Review of minibinder variants against a Dyadobacter PIN domain protein

The target is a predicted nucleic acid-binding protein from Dyadobacter that contains a PIN domain.

Target sequence: MRLFLDTNALLDHALERQTGQPLEIAYILFKARKDQIPVFISPGSLYTFVYIMSKNGIRGKALCARLEAYLSFLNISISDKSVFTKGMAAGFKDLEDAFQYATALGEHCDYLITSNVADFEPFAENIRILTPSQFVIKTLHKKPGIDF

Starting minibinder sequence: MKIMIEVLDEYEKTGDMGNTTILEQLLIAMVAHGPAETEEEKERYKRIVLDVIEKKIIKAGKKYFFIDMIKEYFE

This is the structural model for those sequences.
């Protein structure tokens, strides 16, 4: 099993954004580490992460510490010209989403994890598009939001 | 790893990891625990995780569904 995490899911975890299911993302990262399931992000996600974190006042050493943690969990996928060309041909309304989709296919990911399935699913083929909650329920047999 | 260790050192001194979220604090400590070479270092990072859980989650009245999974990781 190989997972791809979209840029917003990464930011939802990092900023604990309640619009994005950050607890489910945290569970996925911890479980994937325990079970040795590779989780991928695109290189473009790192540039967006740095930009958004900086806008939230997180810079320098503090930003590097967070990046070190994510990079120890996450695999940075390779995106070359062919990935971008395939993304542009996929018919997405948002090219950044298209590039992430094409990158996930190039890494042979089985699932793309996103809080916004509607942005990917109508255009995506050969990969399952799931929210963090949907992935937890369907794949790991966990119900989202259950208190302990 | 070097920068993350400095953040964990600051936590032990002050009870604070700067502008990190609770989820990031758990992540940083768990990441440091994995490659730790001595039982003393492993126990140190485990204590930090349990302290974050107790002080930032339980005493704050928060319920995170994965707390038992995290505790099991260290047991």
């Amino acid at each position: 099993m190989r997972l791809f995490l979209d840029t917003n899911a990464l930011l939802d975890h990092a900023l604990e954004r309640q619009t994005g299911q950050p607890l489910e993302i945290a569970y996925i990262l911890f479980k994937a580490r325990k079970d040795q399931i590779p989780v991928f992000i695109s290189p473009g996600s790192l540039y967006t992460f740095v930009y958004i974190m900086s806008k939230n006042g997180i810079r320098g050493k503090a930003l590097c510490a967070r990046l070190e943690a994510y990079l120890s969990f996450l695999n940075i996928s390779i995106s070359d010209k062919s990935v971008f060309t395939k993304g542009m041909a996929a018919g997405f309304k948002d090219l950044e989403d298209a590039f992430q989709y094409a990158t996930a296919l190039g890494e042979h990911c089985d699932y793309l994890i996103t809080s916004n399935v509607a942005d990917f699913e109508p255009f995506a083929e050969n990969i399952r598009i799931l929210t963090p909650s949907q992935f937890v329920i369907k794949t790991l047999h966990k119900k989202p939001g259950i208190d302990f | 790893m070097k920068i993350m260790i400095e953040v964990l050192d600051e936590y032990e001194k002050t009870g604070d990891m700067g502008n990190t979220t609770i989820l990031e604090q758990l992540l940083i400590a768990m990441v440091a625990h994995g490659p730790a070479e001595t039982e003393e270092e492993k126990e140190r990072y485990k204590r930090i995780v349990l302290d974050v859980i107790e002080k930032k989650i339980i005493k704050a009245g928060k319920k995170y569904f994965f707390i038992d999974m995290i505790k099991e990781y260290f047991e």

All structures and binding effects here are model predictions, and experiments might show something different.

In the first mutant, L27K sharply lowers predicted binding relative to the starting design. Binder L27, in helix 2, sits against target A69, Y70 and F73, whereas the lysine mutant cannot be placed reliably on the target. Burying a charge in this largely nonpolar patch is the likely cost, and the start remains the working design.

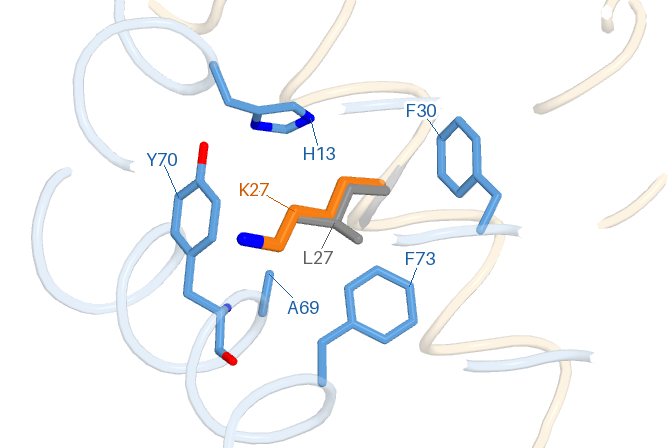
L27K is laid onto the earlier pose, with the old side chain in gray, the new one in orange, and target H13, F30, A69, Y70 and F73 in blue. Throughout, dashed lines are the polar contacts of just the one model drawn; the text follows the consensus of the predictions, so the two can differ.

For the binder carrying I22L, predicted association with the target is disfavored relative to the working design. Binder I22, in helix 2, only grazes target E16, yet the leucine mutant has no dependable bound arrangement. So slight a contact does not explain the loss. Isoleucine stays.

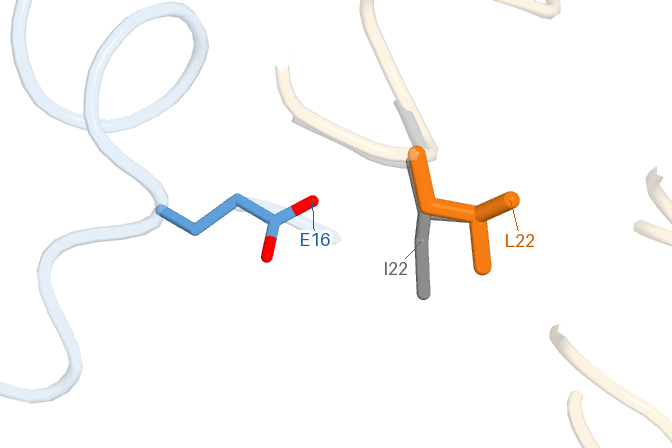
I22L is shown beside target E16.

The prediction for F66L is that binding is down. Binder F66, in helix 4, rests against target L23, A26, Y27 and F30, and with leucine the complex becomes uncertain. Leucine is also hydrophobic, so the size and flat face of the ring probably matter on this surface. The edit is dropped.

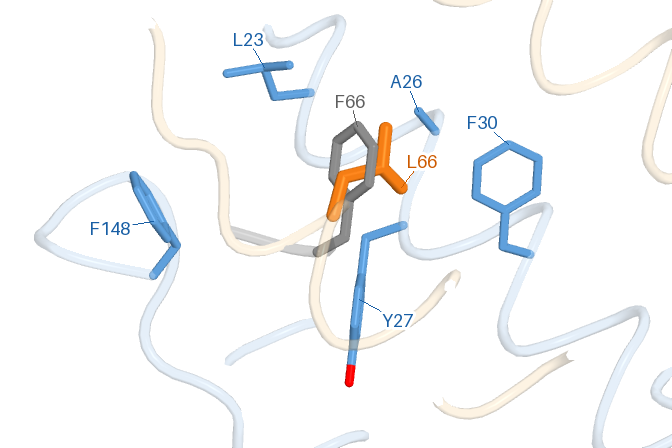
F66L is shown with target L23, A26, Y27 and F30.

The I3Y mutant greatly improves predicted binding over the working design. In binder helix 1, both isoleucine and tyrosine lie against target K61, C64, A65 and E68 and make a backbone hydrogen bond to E68. The broader ring may cover this stretch of target helix more fully. Elsewhere, binder L27 gains contact with target H13, while target R33 gains a backbone hydrogen bond with binder M30 and packing with binder V31. Binder M1 loses its backbone hydrogen bond to target E68, and binder E6 its packing against target K61. I3Y enters the working design.

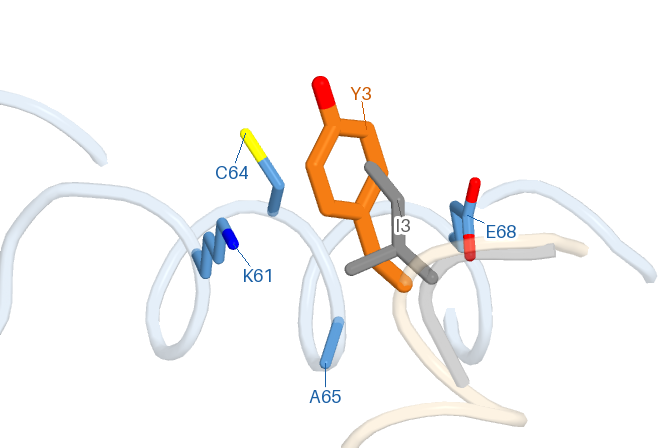
I3Y is shown with target K61, C64, A65 and E68.

Adding T20A to the binder is expected to make binding tighter. Binder T20, in the loop before helix 2, leans on target R66, which alanine hardly reaches. Farther off, binder Y73 picks up target F30 and K34, while binder M30 loses its backbone hydrogen bond to target R33 and binder F65 loses target K142 and P144. A smaller loop residue may let the binder settle differently, although the local contact alone does not account for the gain. T20A is carried forward with I3Y.

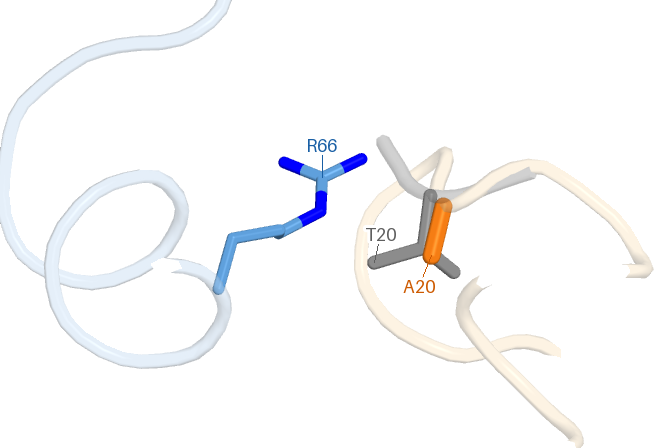
T20A is shown beside target R66.

Here K2R lowers predicted binding. At binder position 2, in helix 1, lysine and arginine each just brush target E68, and the charge is unchanged. The losses are distant, with binder V31 leaving target R33 and binder Y73 leaving target K34. Nothing at the edited site explains them, and lysine is kept.

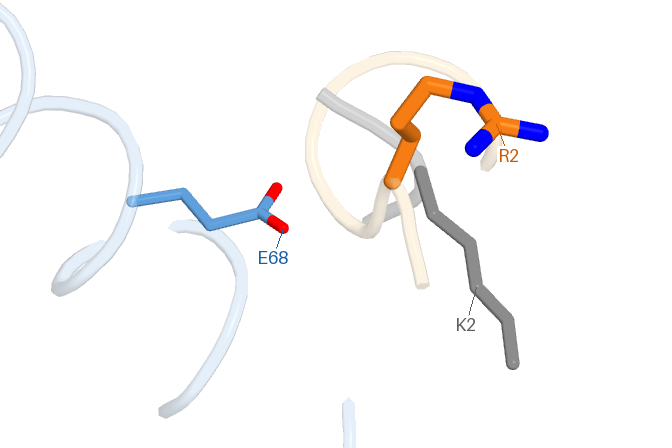
K2R is shown beside target E68.

With M30W, modelled association is less favorable than for the working design. Binder M30, in helix 2, touches target F30, and tryptophan reaches both F30 and R33 of the target. Binder F66 also gains contact with target F30, but binder Y73 loses target F30 and K34. The bulky indole may win its added contact by displacing a useful neighbor, so methionine stays.

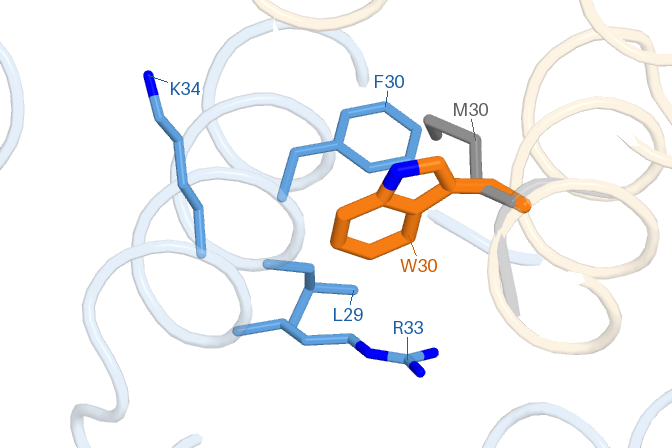
M30W is shown with target L29, F30, R33 and K34.

The computed call for V31I is that binding is down. Binder V31, in helix 2, meets target R33 and F73, and isoleucine keeps both while adding target A69. Binder F65 gains target P144, but binder Y73 again loses target K34. There may be too little room between the helices for another methyl group. The working design is unchanged.

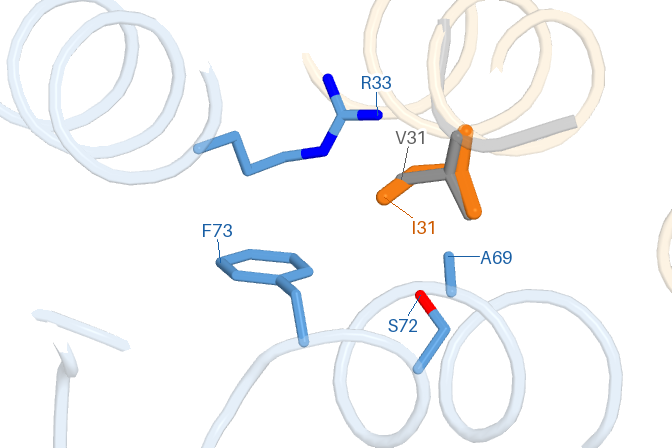
V31I is shown with target R33, A69, S72 and F73.

Relative to the working design, F66Q reduces predicted binding. At this stage the binder's phenylalanine covers target L23, A26 and Y27, of which glutamine retains only Y27. The adjacent binder F65 trades target E24 for V136. Since a polar side chain and the smaller, nonpolar leucine both fall short, this site appears to prefer an aromatic ring, and F66 is retained.

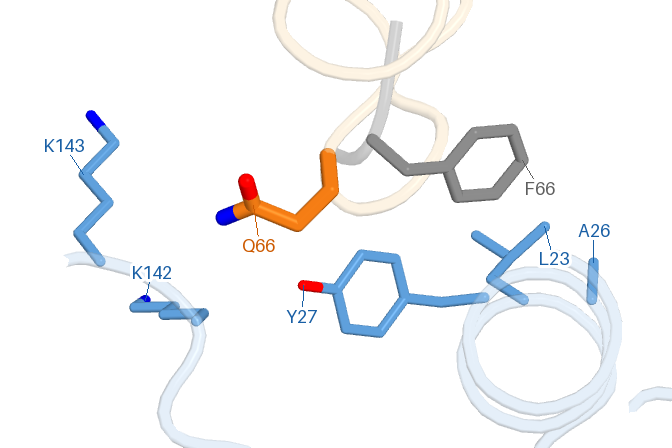
F66Q is shown with target L23, A26, Y27, K142 and K143.

Adding I22V should leave predicted binding about the same. In the working design, binder I22 makes a backbone hydrogen bond to target E16, and valine preserves it. Valine and isoleucine both branch at the beta carbon, unlike leucine, which may explain the contrast with I22L, though that edit was made in a different background. I22V is not carried forward.

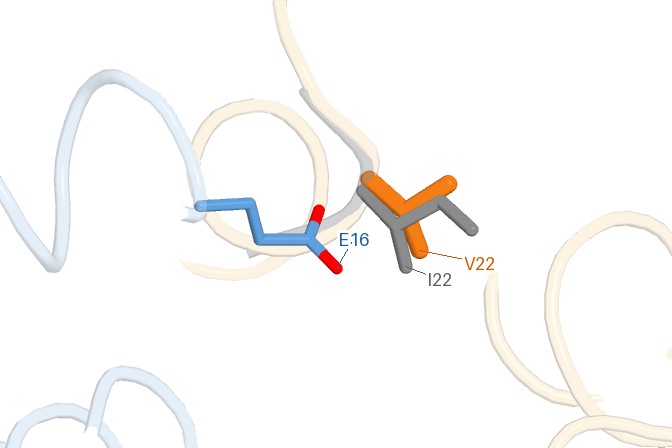
I22V is shown beside target E16.

Here L27R lowers predicted binding by a wide margin. Binder L27 now nestles among target H13, A69, Y70 and F73, and arginine leaves no credible docked structure. The result matches L27K and supports the inference that this pocket cannot accommodate a long, positively charged side chain. Leucine stays.

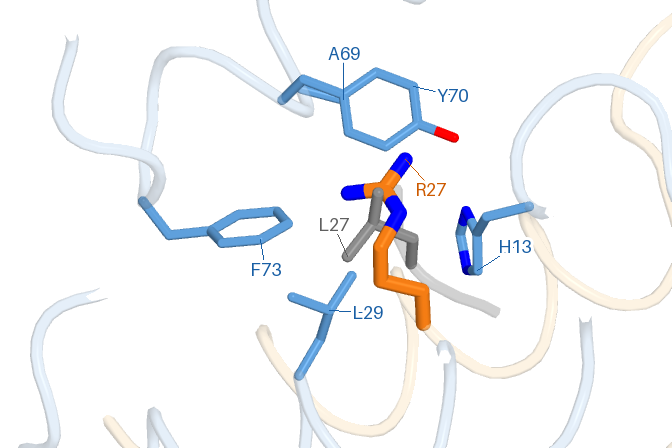
L27R is shown with target H13, L29, A69, Y70 and F73.

For the binder carrying E24R, computed association is strongly disfavored relative to the working design. Binder E24, in helix 2, lies against target A14 and R66 and forms a salt bridge with the latter. The mutant has no well-defined placement, plausibly because the charge reversal removes that bridge and sets two arginines against each other. Glutamate is kept.

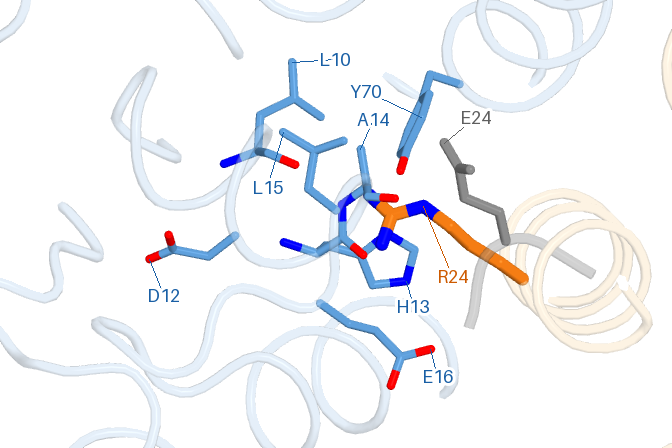
E24R is laid onto the earlier pose, near target H13, A14, L15, E16 and Y70.

The prediction for T21S is that binding is flat. Binder T21, in the loop before helix 2, hydrogen bonds to the backbone of target A14 and touches target L15 and E16. Serine keeps the hydrogen bond without that packing, which suggests that the hydroxyl matters more than the methyl group. Elsewhere, binder N19 gains target I58 and binder I70 loses target F30. The working design keeps threonine.

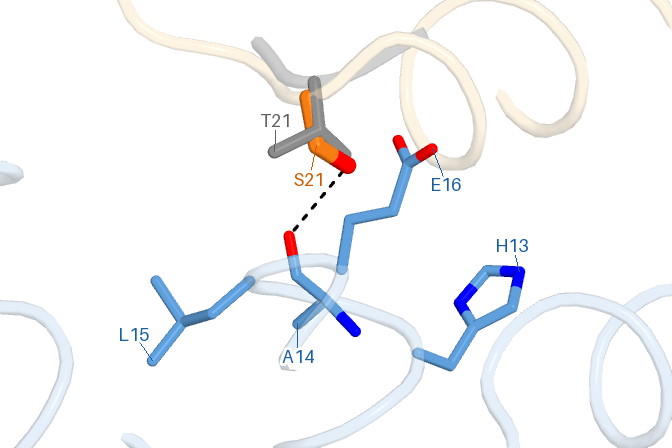
T21S is shown with target H13, A14, L15 and E16.

The T21L mutant greatly reduces predicted binding compared with the working design. Leucine has no hydroxyl to offer the backbone of target A14, and no trustworthy complex emerges. Together with the serine result, this points to a need for a small hydrogen-bonding residue, although the missing hydroxyl and the added bulk cannot be separated. The edit is dropped.

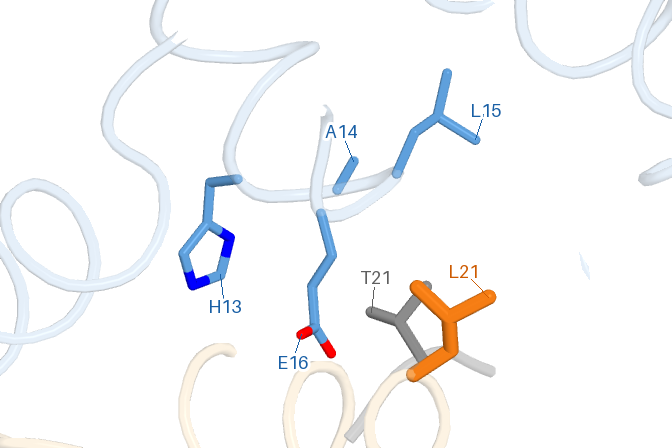
T21L is laid onto the earlier pose, near target H13, A14, L15 and E16.

Adding M69E to the binder is predicted to tighten binding. Binder M69, in helix 4, contacts target Y27, F30 and F148. Glutamate gives up F148 but still lies along the other two rings, and it adds a hydrogen bond to target Y27 and salt bridges to target K31 and K142. It probably suits this spot because its methylene groups can rest on the aromatics while its carboxylate meets the lysines. Binder T21 also gains a hydrogen bond to target E16 as binder Y64 loses one, binder F65 gains target V136 and K142, and binder M4 loses target A65. M69E joins the working design.

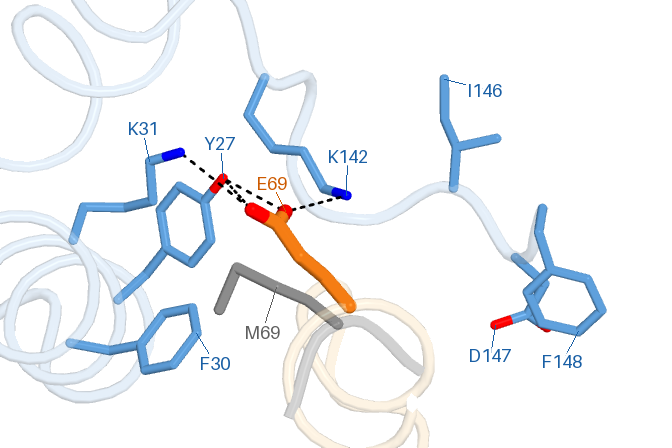
M69E is shown with target Y27, F30, K31, K142, D147 and F148.

Here V31A+P35L raises predicted binding. Both edits are in binder helix 2. Alanine at 31 keeps valine's contacts with target A69 and F73 but releases target R33, while leucine at 35 reaches target S72, where proline had no consistent partner. Binder M30 gains target F73, and target A65 regains binder M4 while losing binder V7. A smaller residue at 31 may allow a closer approach, consistent with V31I, and replacing proline may steady the helix. Neither edit is tested alone, so the credit belongs to the pair, and both are carried forward.

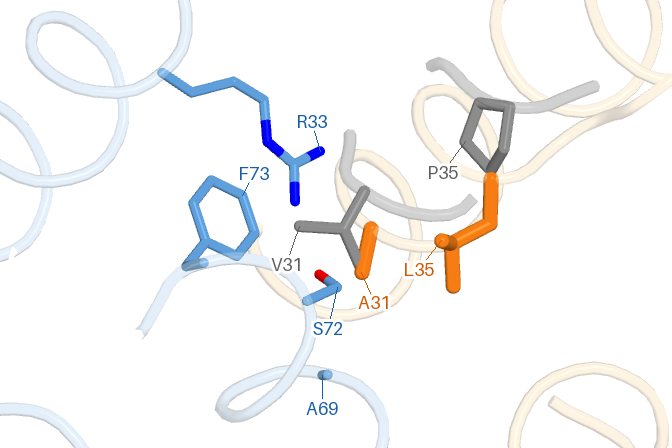
V31A+P35L is shown with target R33, A69, S72 and F73.

For the binder carrying I70V, predicted association is on par with the working design. Either side chain at this helix 4 position touches target F30, so isoleucine's extra methyl group seems dispensable. Binder M30 loses its backbone hydrogen bond to target R33 at no evident cost. Isoleucine is retained.

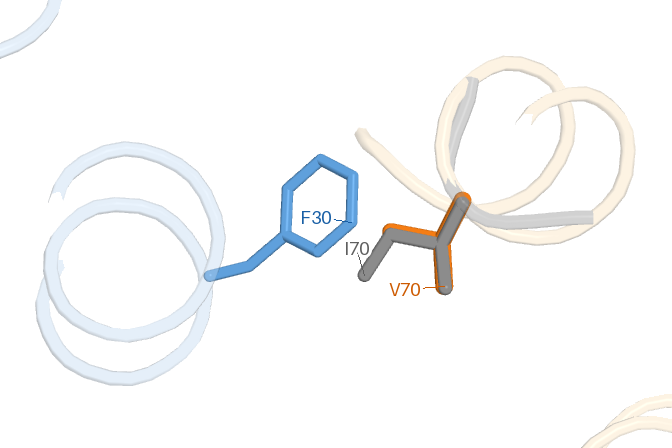
I70V is shown beside target F30.

The computed call for D68N is that binding is flat. Neither aspartate nor asparagine at binder position 68, in helix 4, makes lasting contact with the target, which probably explains why removing the charge matters so little. Binder T21 loses its hydrogen bond to target E16. The edit is not adopted.

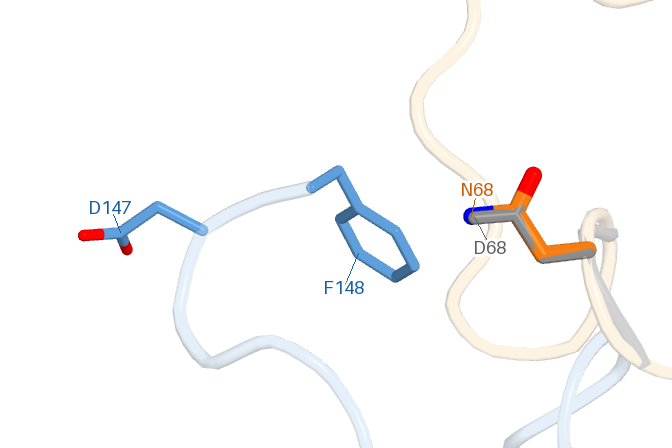
D68N is shown with target D147 and F148.

The best design overall carries I3Y+T20A+V31A+P35L+M69E. Its predicted binding is far better than that of the start, and its interface is modelled with confidence.

Final minibinder sequence: MKYMIEVLDEYEKTGDMGNATILEQLLIAMAAHGLAETEEEKERYKRIVLDVIEKKIIKAGKKYFFIDEIKEYFE

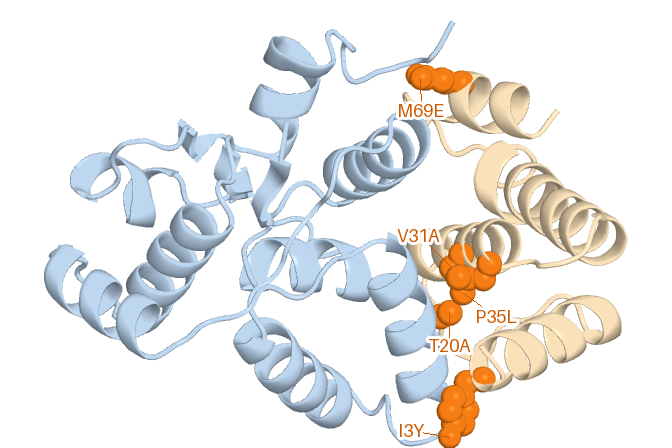
The final complex is shown with the target in pale blue, the binder in pale orange, and the side chains that differ from the start as orange spheres.

The predictions favor a binder whose helix 2 places leucine at 27 among target H13, A69, Y70 and F73, and glutamate at 24 against target R66. In the preceding loop, they favor a small hydroxyl-bearing residue at binder position 21, near target A14 to E16, and alanine over threonine at 20. Binder position 22 accepts isoleucine or valine. Farther along helix 2, alanine at 31 together with leucine at 35 suits the surface around target A69, S72 and F73.

Outside that helix, the predictions favor tyrosine at binder position 3, along target K61 to E68, and phenylalanine at binder position 66, on target L23, A26 and Y27. Glutamate at binder position 69 pairs with target K31 and K142, despite lying near the like charge of target D147. Binder positions 68 and 70 tolerate the conservative edits tried. The largest predicted penalties come from positive charge at binder positions 24 or 27 and from leucine at 21. The predictions also argue against extra bulk at binder positions 30 or 31, loss of the ring at 66, leucine at 22 and arginine at 2.